# Fitting a minibinder to a plant epimerase/dehydratase domain

The surface this binder covers is mostly loops, with a few helix and strand segments, and mixes aromatic, polar and charged groups. It belongs to an NAD-dependent epimerase/dehydratase domain-containing protein from flowering plants.

Target: MAYELREGVYRQPGATKNGTRSLSPPNHERGDQRARELHTVQVPRTEEMSGAEKVVGVIGGSGYIASWLVKLLLLRGYTVRATVRDPSDPKKTGHLLALEGAKERLHLFKAELLEEGSFDSVVDGCECVFHTASPVLFSAADPQAELIDPALKGTLNVLRSCAKASSIKRVVVTSSMTAVLFSAKPLTSGIVIDETWHSDPEFCEKSKLWYMLSKTLAEKAAWEFAKEKGIDLVTINPGYVIGPILQPTVNLTVQTILNFINGAQTFPNTCYRFVDVRDVTLAHILAFENHSAHGRYCVVGEVIHCHDALQILRNLYPTLHLPEKCEDEKPFSSKYEISRKKAEALGVNFTPLEVSLRDTVECLKEKGFISI

Starting binder: MTKKERLEKIIKEMEKLQKKLFKEFEKLDKKNGDDDDDDSNEFFDVMSDEFERLAKEYRKIYGKE

Here is the predicted structure of the unmutated complex.
């Protein structure tokens, strides 16, 4: 049954007459197997319904992190208003509409990130807005016009709409470790990088790290705007996100794992800052639910050289033919640890990397992307 | 090679890598039939890890670190 547009809100046929105040389903605990993995020992039963009678917004709802966020929010009893650019596209909506609780409590809105005012109606009445969206990427031929200006405009469009809504108690923005890692700050032995580290726009510009520059400037603009307008802002700064996918297509970070399985010739001489999508999702939700949450949260589960990550995969799946040769003859890249203390104090219990890698591969098998 | 020439070489390698990764992202977008920008957050995460090595080399030369 195709989704119907009514009064600026997309909904499935058979929604209640009131549409927006669908009662919570009585049985959220019956989510699929992956939903139960989010429910396990980390989330007490009373907190599983922490969202009852609360409305939250998810900007950019169809993506990897966002779809998990929508899933977990629904399981906690929230009413979720999620934006998508094209609500009529089943590739962007089908995996959201199929979620437990979605029939009654998920409402889809059409919105364009770069259109000023596009989010005004979505965020009005929300207690929290989760901003997960990014603009369409272009080449870096003109970094200012193609990366920087859109990143700033997209971020500020969402925050301007939030500033108009008196209901909002907190805005949670998905940022990145790219807004943390790229500066000329000295890296001496024993350094542990944490939330006090900020990527430096001058360093990024001189190094021509245009994508890191755009993300860094967007986060800085968000903090500046929030201070000016009195918005209670928290950022989540995830690393390299892996884990099972909910959307129908393989996203870029998971595609890297798939490429290794599908016969990549060499592995890169680099470290990955892996984190499980379920941990990133929980961090977003706790950033709202924990009143004491503040500032930036680095969300990185484990820093590991690609060589060692592939050894984990080889041990889990001995029949795979994984790349054995590094891309270059240089010594393996050294790593710098990322502090997990602030995220752990928030309540995140990081999933072991072996579990995240196994669950990624099992999801790819289940969805038919590999035959092993 | 002068300090300036070494830094310029690393910058060219960074620019080449950015173009390569963007082409890989575009291929994935077309393969999936995806014209939505929600996945671009993950692009930045991939870019961050792939650039770490080059940024360390640049920092050693530029900052005397």
């Amino acid at each position: 049954m195709a989704y119907e547009l009514r009064e600026g809100v997309y909904r499935q046929p058979g929604a209640t007459k009131n549409g927006t105040r669908s009662l919570s389903p009585p049985n959220h605990e019956r989510g699929d197997q992956r939903a139960r993995e989010l429910h396990t020992v980390q989330v007490p039963r009373t907190e599983e319904m922490s969202g009852a009678e609360k409305v939250v917004g998810v900007i950019g709802g169809s993506g990897y992190i966002a779809s998990w966020l929508v899933k977990l929010l629904l399981l906690r009893g929230y009413t979720v208003r999620a934006t998508v650019r094209d609500p009529s596209d089943p590739k962007k909506t089908g995996h959201l509409l199929a979620l437990e609780g979605a029939k009654e409590r998920l409402h889809l809105f059409k919105a364009e990130l770069l259109e000023e005012g596009s989010f005004d109606s979505v965020v009005d009445g929300c207690e929290c807005v989760f901003h997960t969206a990014s603009p369409v990427l272009f080449s870096a031929a003109d970094p200012q016009a193609e990366l920087i200006d859109p990143a700033l405009k997209g971020t500020l469009n969402v925050l301007r709409s939030c500033a108009k809504a008196s209901s909002i108690k907190r805005v949670v923005v998905t940022s990145s470790m790219t807004a943390v890692l790229f500066s000329a700050k000295p890296l001496t032995s024993g350094i542990v990088i944490d939330e006090t580290w900020h990527s430096d726009p001058e360093f990024c510009e001189k190094s021509k790290l245009w994508y890191m520059l755009s993300k860094t400037l967007a986060e800085k603009a968000a903090w500046e705007f929030a201070k000016e307008k009195g918005i209670d802002l928290v950022t989540i700064n995830p690393g390299y996100v892996i884990g099972p996918i909910l959307q129908p297509t393989v996203n870029l970070t998971v595609q890297t794992i798939l490429n290794f399985i599908n016969g990549a010739q060499t592995f890169p001489n680099t470290c990955y800052r892996f984190v499980d999508v379920r941990d990133v999702t929980l961090a977003h939700i706790l950033a709202f639910e924990n009143h004491s949450a503040h500032g930036r949260y680095c969300v990185v589960g484990e820093v590991i050289h690609c060589h060692d990550a592939l050894q984990i995969l080889r041990n889990l799946y001995p029949t795979l033919h994984l790349p054995e040769k590094c891309e270059d003859e240089k010594p393996f890249s050294s790593k710098y640890e990322i502090s997990r203390k602030k995220a752990e104090a928030l309540g995140v219990n990081f999933t072991p990397l072996e579990v995240s890698l196994r669950d990624t591969v099992e999801c790819l098998k289940e969805k038919g992307f590999i035959s092993i | 090679m002068t300090k300036k020439e070494r830094l310029e070489k690393i910058i060219k390698e960074m620019e080449k890598l950015q173009k390569k990764l963007f082409k890989e992202f575009e291929k994935l977008d077309k393969k999936n039939g995806d014209d939505d920008d929600d996945d671009s957050n993950e692009f930045f995460d991939v870019m961050s890890d792939e650039f770490e090595r080059l940024a360390k080399e640049y920092r050693k030369i530029y900052g005397k670190e």

The 65-residue binder has two helices joined by a loop at positions 33 to 35. Every structure and change in binding here comes from computation, not experiment. Each mutant is made from the running best and compared with it. Mutated residues belong to the binder, and the partners they contact belong to the target.

## Mutant 1

Problem: Glutamate 42 to aspartate with aspartate 45 to glutamine: good idea or bad idea for binding?

Solution: Good idea; predicted affinity rises, and this becomes the running best. In the second helix, the shorter Asp42 loses Tyr64 but keeps hydrogen bonds to Asn251 and the Leu252 backbone. Gln45 trades a bond to Ser176 for one to the Val241 backbone. A longer, neutral amide may suit this stretch, though either mutation could be responsible.

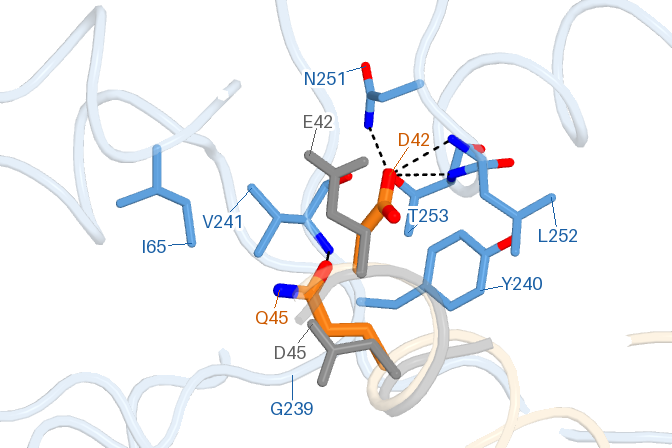
Glutamate 42 to aspartate and aspartate 45 to glutamine, with old side chains gray, new ones orange and target residues, including Val241 and Asn251, blue. These views use one predicted model apiece and draw its polar contacts as dashes; a bond that most other predictions lack is treated as absent in the text.

## Mutant 2

Problem: Is it correct that phenylalanine 44 to aspartate with glutamate 52 to serine outperforms the running best?

Solution: Incorrect; it is predicted to underperform badly. The binder shifts, and position 44 leaves Leu137, Tyr211 and Lys215 for Phe182 and a salt bridge with Arg273. Further along the second helix, Ser52 loses glutamate's bonds to Thr270 and Cys271. The displacement may explain the loss.

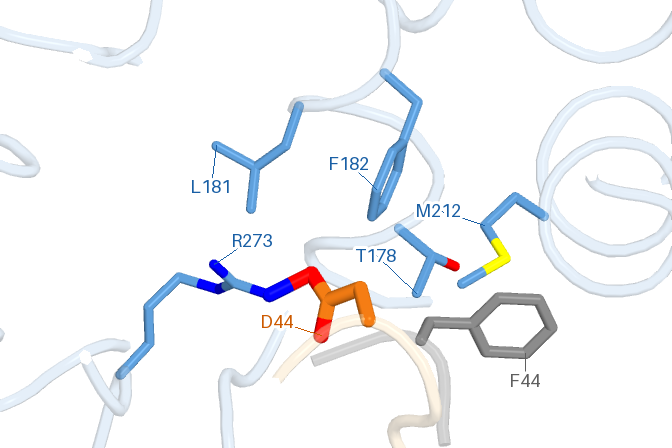
Phenylalanine 44 to aspartate near target Phe182 and Arg273, with the old binder laid onto the new pose.

## Mutant 3

Problem: Is combining aspartate 36 to proline, aspartate 49 to serine, arginine 53 to tyrosine and glycine 63 to asparagine a downgrade?

Solution: No, a predicted upgrade, and all four carry forward. Pro36 and Ser49 give up salt bridges with Lys92 and Arg273, although proline generally suits a helix's first turn. Tyr53 loses a bridge with Asp328 but packs against Lys330, plausibly relieving repulsion between positive charges. Asn63 adds a bond to the Ala184 backbone. The individual contributions are unresolved.

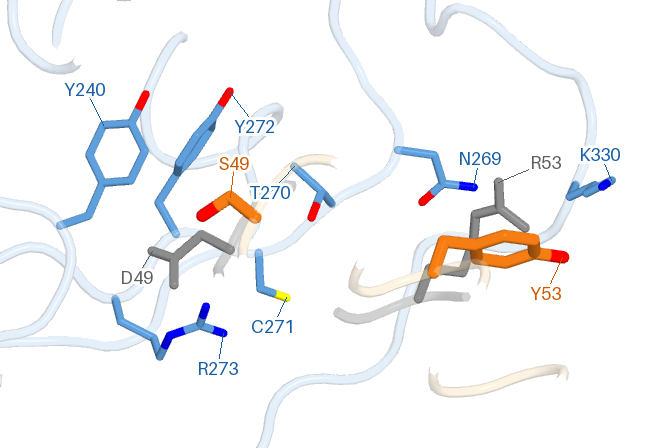
Aspartate 49 to serine and arginine 53 to tyrosine beside target Tyr272, Arg273 and Lys330.

## Mutant 4

Problem: Is aspartate 38 to phenylalanine with tyrosine 53 to isoleucine an upgrade?

Solution: No, it is a predicted downgrade. Position 38, early in the second helix, only grazes the target with either side chain, so the ring finds little to bury against. Ile53 leaves Lys330 for Asn269 and Ser333, perhaps a poorer match for a hydrocarbon.

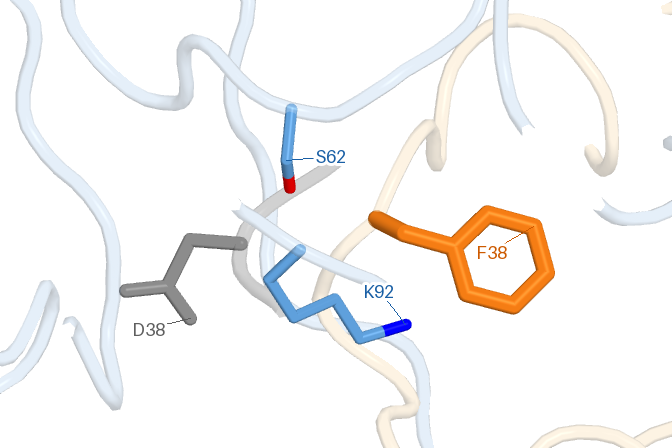
Aspartate 38 to phenylalanine near target Ser62 and Lys92, with the old binder laid onto the new pose.

## Mutant 5

Problem: Is complex formation favored or disfavored by isoleucine 11 to threonine with arginine 59 to lysine?

Solution: Strongly disfavored, the prediction says. Thr11, in the first helix, still touches Lys208. Lys59 keeps the bond to the Leu181 backbone but loses Ser183, Ala184 and Lys185. Arginine's broad tip can donate to several carbonyls, so charge alone may be insufficient here.

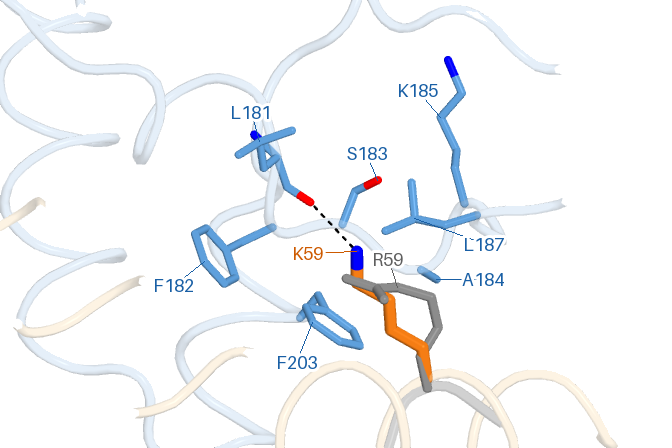
Arginine 59 to lysine beside target Leu181 to Lys185 and Phe203.

## Mutant 6

Problem: Leucine 28 to phenylalanine, glutamine 45 to histidine, tyrosine 62 to phenylalanine and asparagine 63 to valine: good idea or bad?

Solution: Bad idea; predicted binding drops sharply. Previously Leu28 touched Gln255, Tyr62 lay against Ala184 and Phe203, and Gln45 and Asn63 bonded to the target backbone. The mutant cannot be placed reliably, so its contacts offer no explanation.

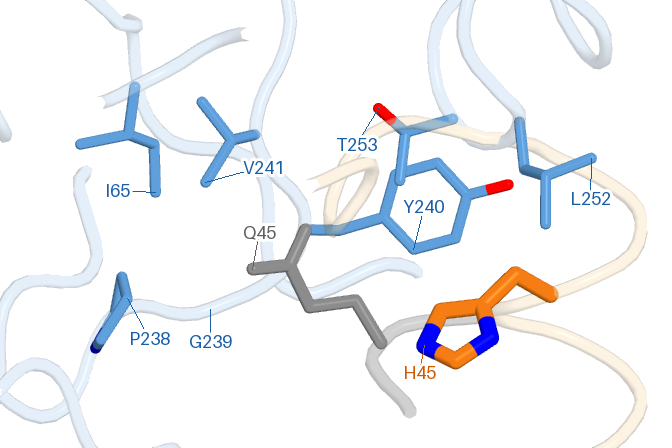
Glutamine 45 to histidine near target Gly239 to Val241, with the mutant laid onto the earlier pose.

## Mutant 7

Problem: Is it correct that phenylalanine 25 to valine, aspartate 35 to glutamate, glutamine 45 to lysine and tyrosine 58 to isoleucine together outperform the running best?

Solution: Incorrect; predicted binding is far weaker, again without a trustworthy pose. The mutations remove rings that lay against Phe138 and Phe203, alter the loop beside Lys92 and put a charge where Gln45 met Val241. Any could contribute.

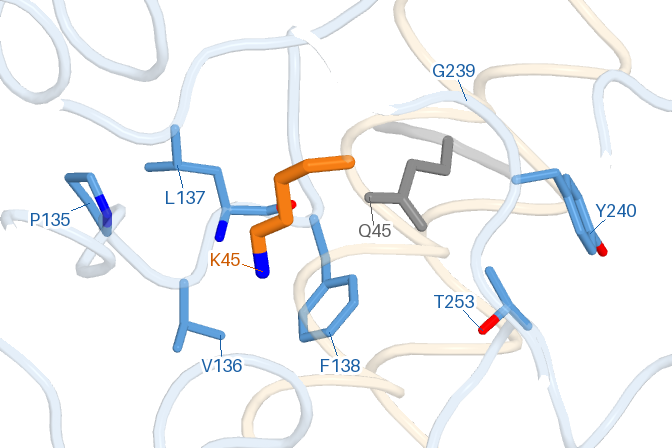
Glutamine 45 to lysine near target Gly239 and Tyr240, with the mutant laid onto the earlier pose.

## Mutant 8

Problem: Should isoleucine 11 to aspartate with glutamine 45 to isoleucine be considered a downgrade?

Solution: Yes, a large predicted downgrade. Asp11 still touches Lys208 but forms no salt bridge. Ile45 packs against Tyr240 and Thr253, yet its side chain cannot hydrogen bond to Val241. All three replacements of Gln45 fare badly, suggesting that its flexible amide matters, though none is tested alone.

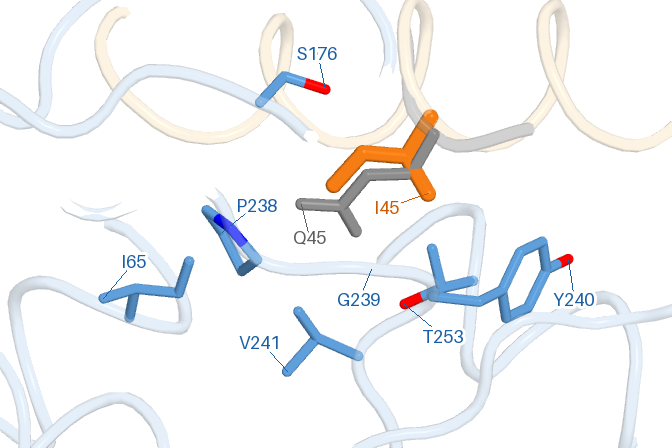
Glutamine 45 to isoleucine among target Tyr240, Val241 and Thr253.

## Mutant 9

Problem: Is phenylalanine 44 to aspartate with tyrosine 58 to phenylalanine an upgrade?

Solution: Yes, it is a predicted upgrade and the new running best. Where phenylalanine only packed against Tyr211 and Lys215, Asp44 bonds to Ser176 and Tyr211 and pairs with the lysine's charge. Phe58 loses a bond to the Lys206 backbone but stays against Phe203. Mutant 2 also carried Asp44, in a different background and pose, so its value probably depends on reaching this polar cluster.

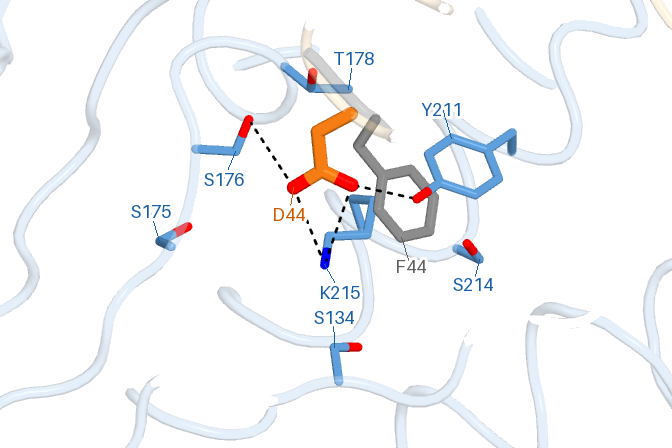
Phenylalanine 44 to aspartate among target Ser176, Tyr211 and Lys215.

## Mutant 10

Problem: Is complex formation favored or disfavored by glutamate 26 to methionine with aspartate 38 to asparagine?

Solution: Disfavored, by prediction. Position 26, in the first helix, touches Phe138 either way. Asp38 now bonds to the side chain and backbone of Ser62, whereas Asn38 makes no lasting contact. Such glycine-rich loops often welcome negative groups, which may explain the difference.

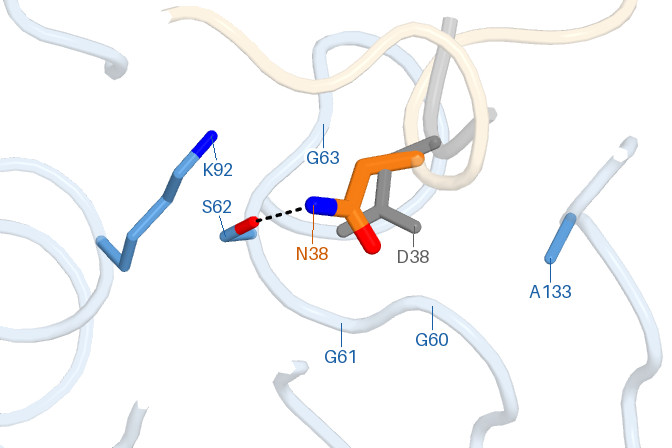
Aspartate 38 to asparagine beside target Gly60 to Gly63.

## Mutant 11

Problem: Phenylalanine 58 to valine with arginine 59 to histidine: good idea or bad?

Solution: Bad idea; predicted binding drops. Late in the second helix, the smaller Val58 keeps Phe203 but loses Lys206 and Ser207. His59 bonds to the backbone of Ala184 and Lys185, but no longer to Leu181 or Ser183. Both side chains may simply lack reach.

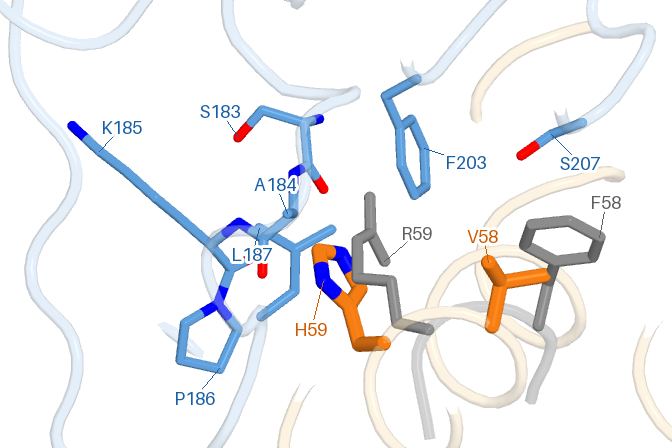
Phenylalanine 58 to valine and arginine 59 to histidine near target Ala184, Lys185 and Phe203.

## Mutant 12

Problem: Is it correct that aspartate 35 to glutamate, proline 36 to leucine, alanine 55 to proline and phenylalanine 58 to tryptophan together outperform the running best?

Solution: Incorrect; the mutant is predicted to underperform by a wide margin. Glu35 loses the salt bridge with Arg85, Leu36 loses Phe138, and Trp58 loses Ser207. Pro55 only brushes Phe182, where alanine packed, and a mid-helix proline may also disrupt the binder's backbone.

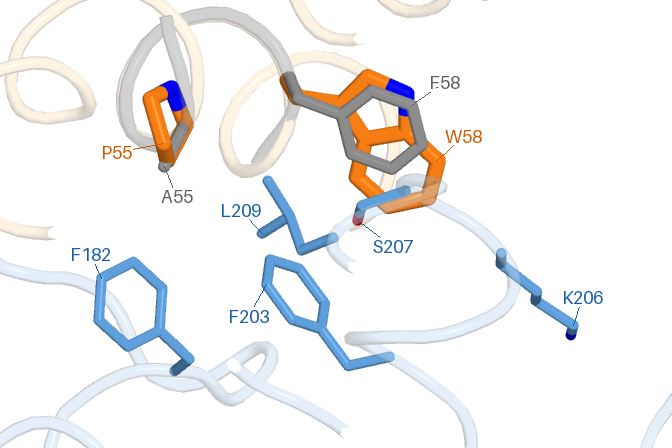
Alanine 55 to proline and phenylalanine 58 to tryptophan near target Phe182, Phe203 and Lys206.

## Mutant 13

Problem: Is combining isoleucine 11 to leucine, phenylalanine 43 to leucine, valine 46 to methionine and tyrosine 53 to phenylalanine a downgrade?

Solution: No, essentially a lateral move in predicted binding, and the running best stands. Leu11, Met46 and Phe53 keep their predecessors' partners. Leu43 retains Val136 while exchanging Phe138 and Leu252 for Tyr211. These packing sites seem to tolerate similar hydrophobic side chains.

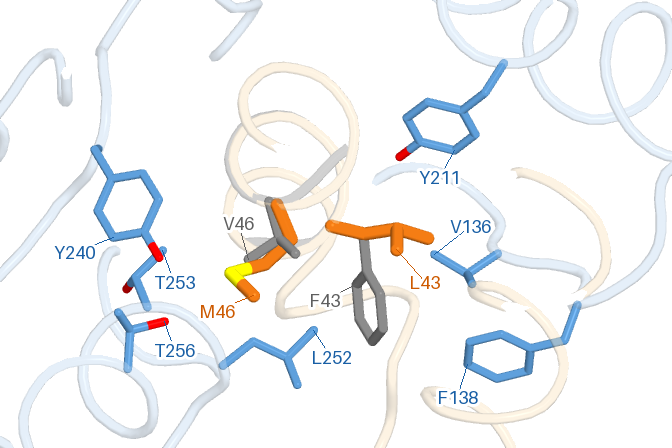
Phenylalanine 43 to leucine and valine 46 to methionine near target Val136, Tyr211, Tyr240 and Leu252.

## Mutant 14

Problem: Is aspartate 35 to tyrosine with serine 48 to valine an upgrade?

Solution: No, it is a predicted sideways move and is not kept. In the loop, Tyr35 gives up the salt bridge with Arg85. Val48 replaces a hydrogen bond to Thr178 with packing against Thr178 and Arg273. Either the lost bonds matter little, or new contacts compensate.

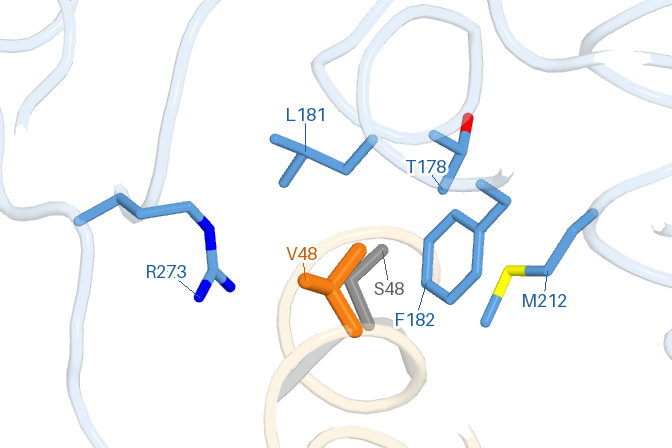
Serine 48 to valine among target Thr178, Phe182 and Arg273.

## Mutant 15

Problem: Is complex formation favored or disfavored by phenylalanine 25 to isoleucine with phenylalanine 51 to leucine?

Solution: Neither; predicted formation is about the same, and the running best stays. Ile25, in the first helix, still meets Phe138 and Leu252, while Leu51 loosens its contact with Leu209 and Met212. Neither position appears to require a ring.

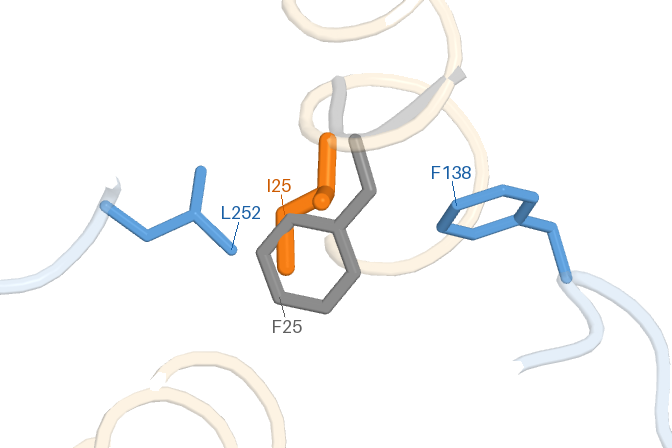
Phenylalanine 25 to isoleucine against target Phe138 and Leu252.

## Mutant 16

Problem: Aspartate 44 to alanine with glutamate 52 to glutamine: good idea or bad?

Solution: Bad idea; predicted binding drops. Ala44 still touches Tyr211 and Lys215 but loses the hydrogen bonds and salt bridge. Gln52 abandons Arg273 and Tyr336 for Thr270 and Cys271. Removing both acids from positive partners is a plausible cause, though their shares are unknown.

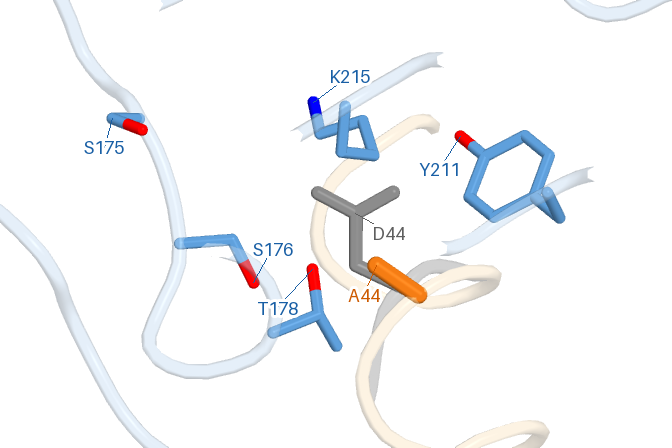
Aspartate 44 to alanine among target Ser176, Tyr211 and Lys215.

## Mutant 17

Problem: Is it correct that proline 36 to tryptophan with serine 48 to tyrosine outperforms the running best?

Solution: Incorrect; it is predicted to underperform. Trp36 loses proline's close packing against Val136 and Phe138. Tyr48 loses the bond to Thr178 and makes one to Tyr336, while the binder's Glu52 loses its own bond to that residue. The ring may crowd a site that accommodates serine or valine.

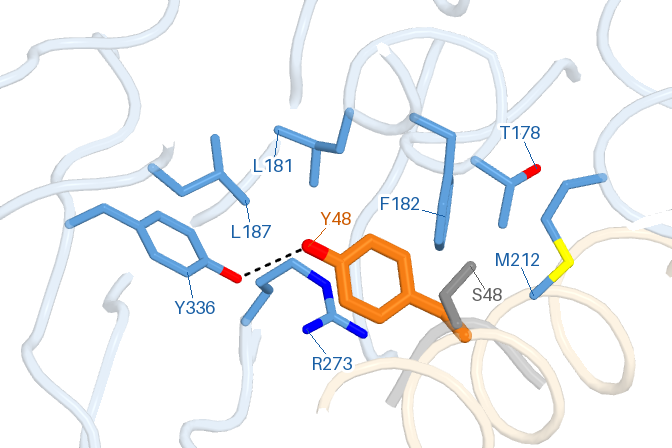
Serine 48 to tyrosine among target Thr178, Phe182, Arg273 and Tyr336.

## What the target wants

The overall best is mutant 9, which includes the mutations of mutants 1 and 3. It has a confidently modelled interface and is predicted to bind far better than the starting design.

Final binder: MTKKERLEKIIKEMEKLQKKLFKEFEKLDKKNGDDPDDDSNDFDQVMSSEFEYLAKEFRKIYNKE

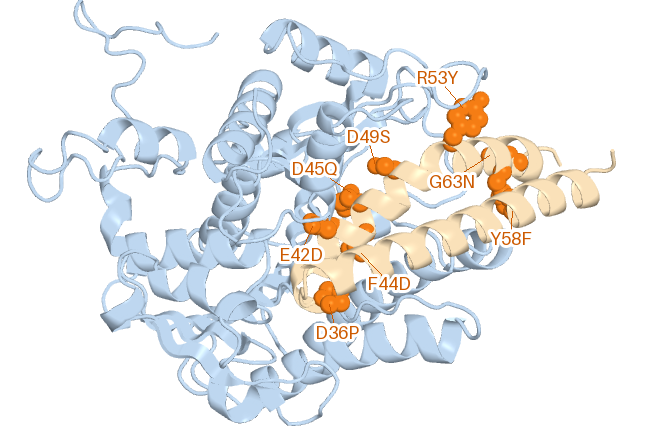
The final complex, with the target pale blue, the binder pale orange and side chains that differ from the start as orange spheres.

Since mutations always came in groups, preferences at single positions are inferences. The predictions favor a polar center on the binder's second helix: Asp38 at the target's glycine-rich loop, Asp42 by Asn251, Asp44 against Lys215, a neutral Gln45 beside Gly239, and Glu52 facing Arg273. Near the helix's end, they favor Phe58 against the target's Phe203 and Arg59 reaching the backbone from Leu181 to Lys185.

Around these, the predictions favor hydrophobic side chains at binder positions 11, 25, 43, 46 and 51, with some freedom of shape. They also favor Pro36, a small residue at 48 and an uncharged ring at 53. They argue against replacing Gln45 or Arg59, removing the acids at 38, 44 and 52, adding large rings at 36, 38 or 48, and placing proline in the middle of the helix.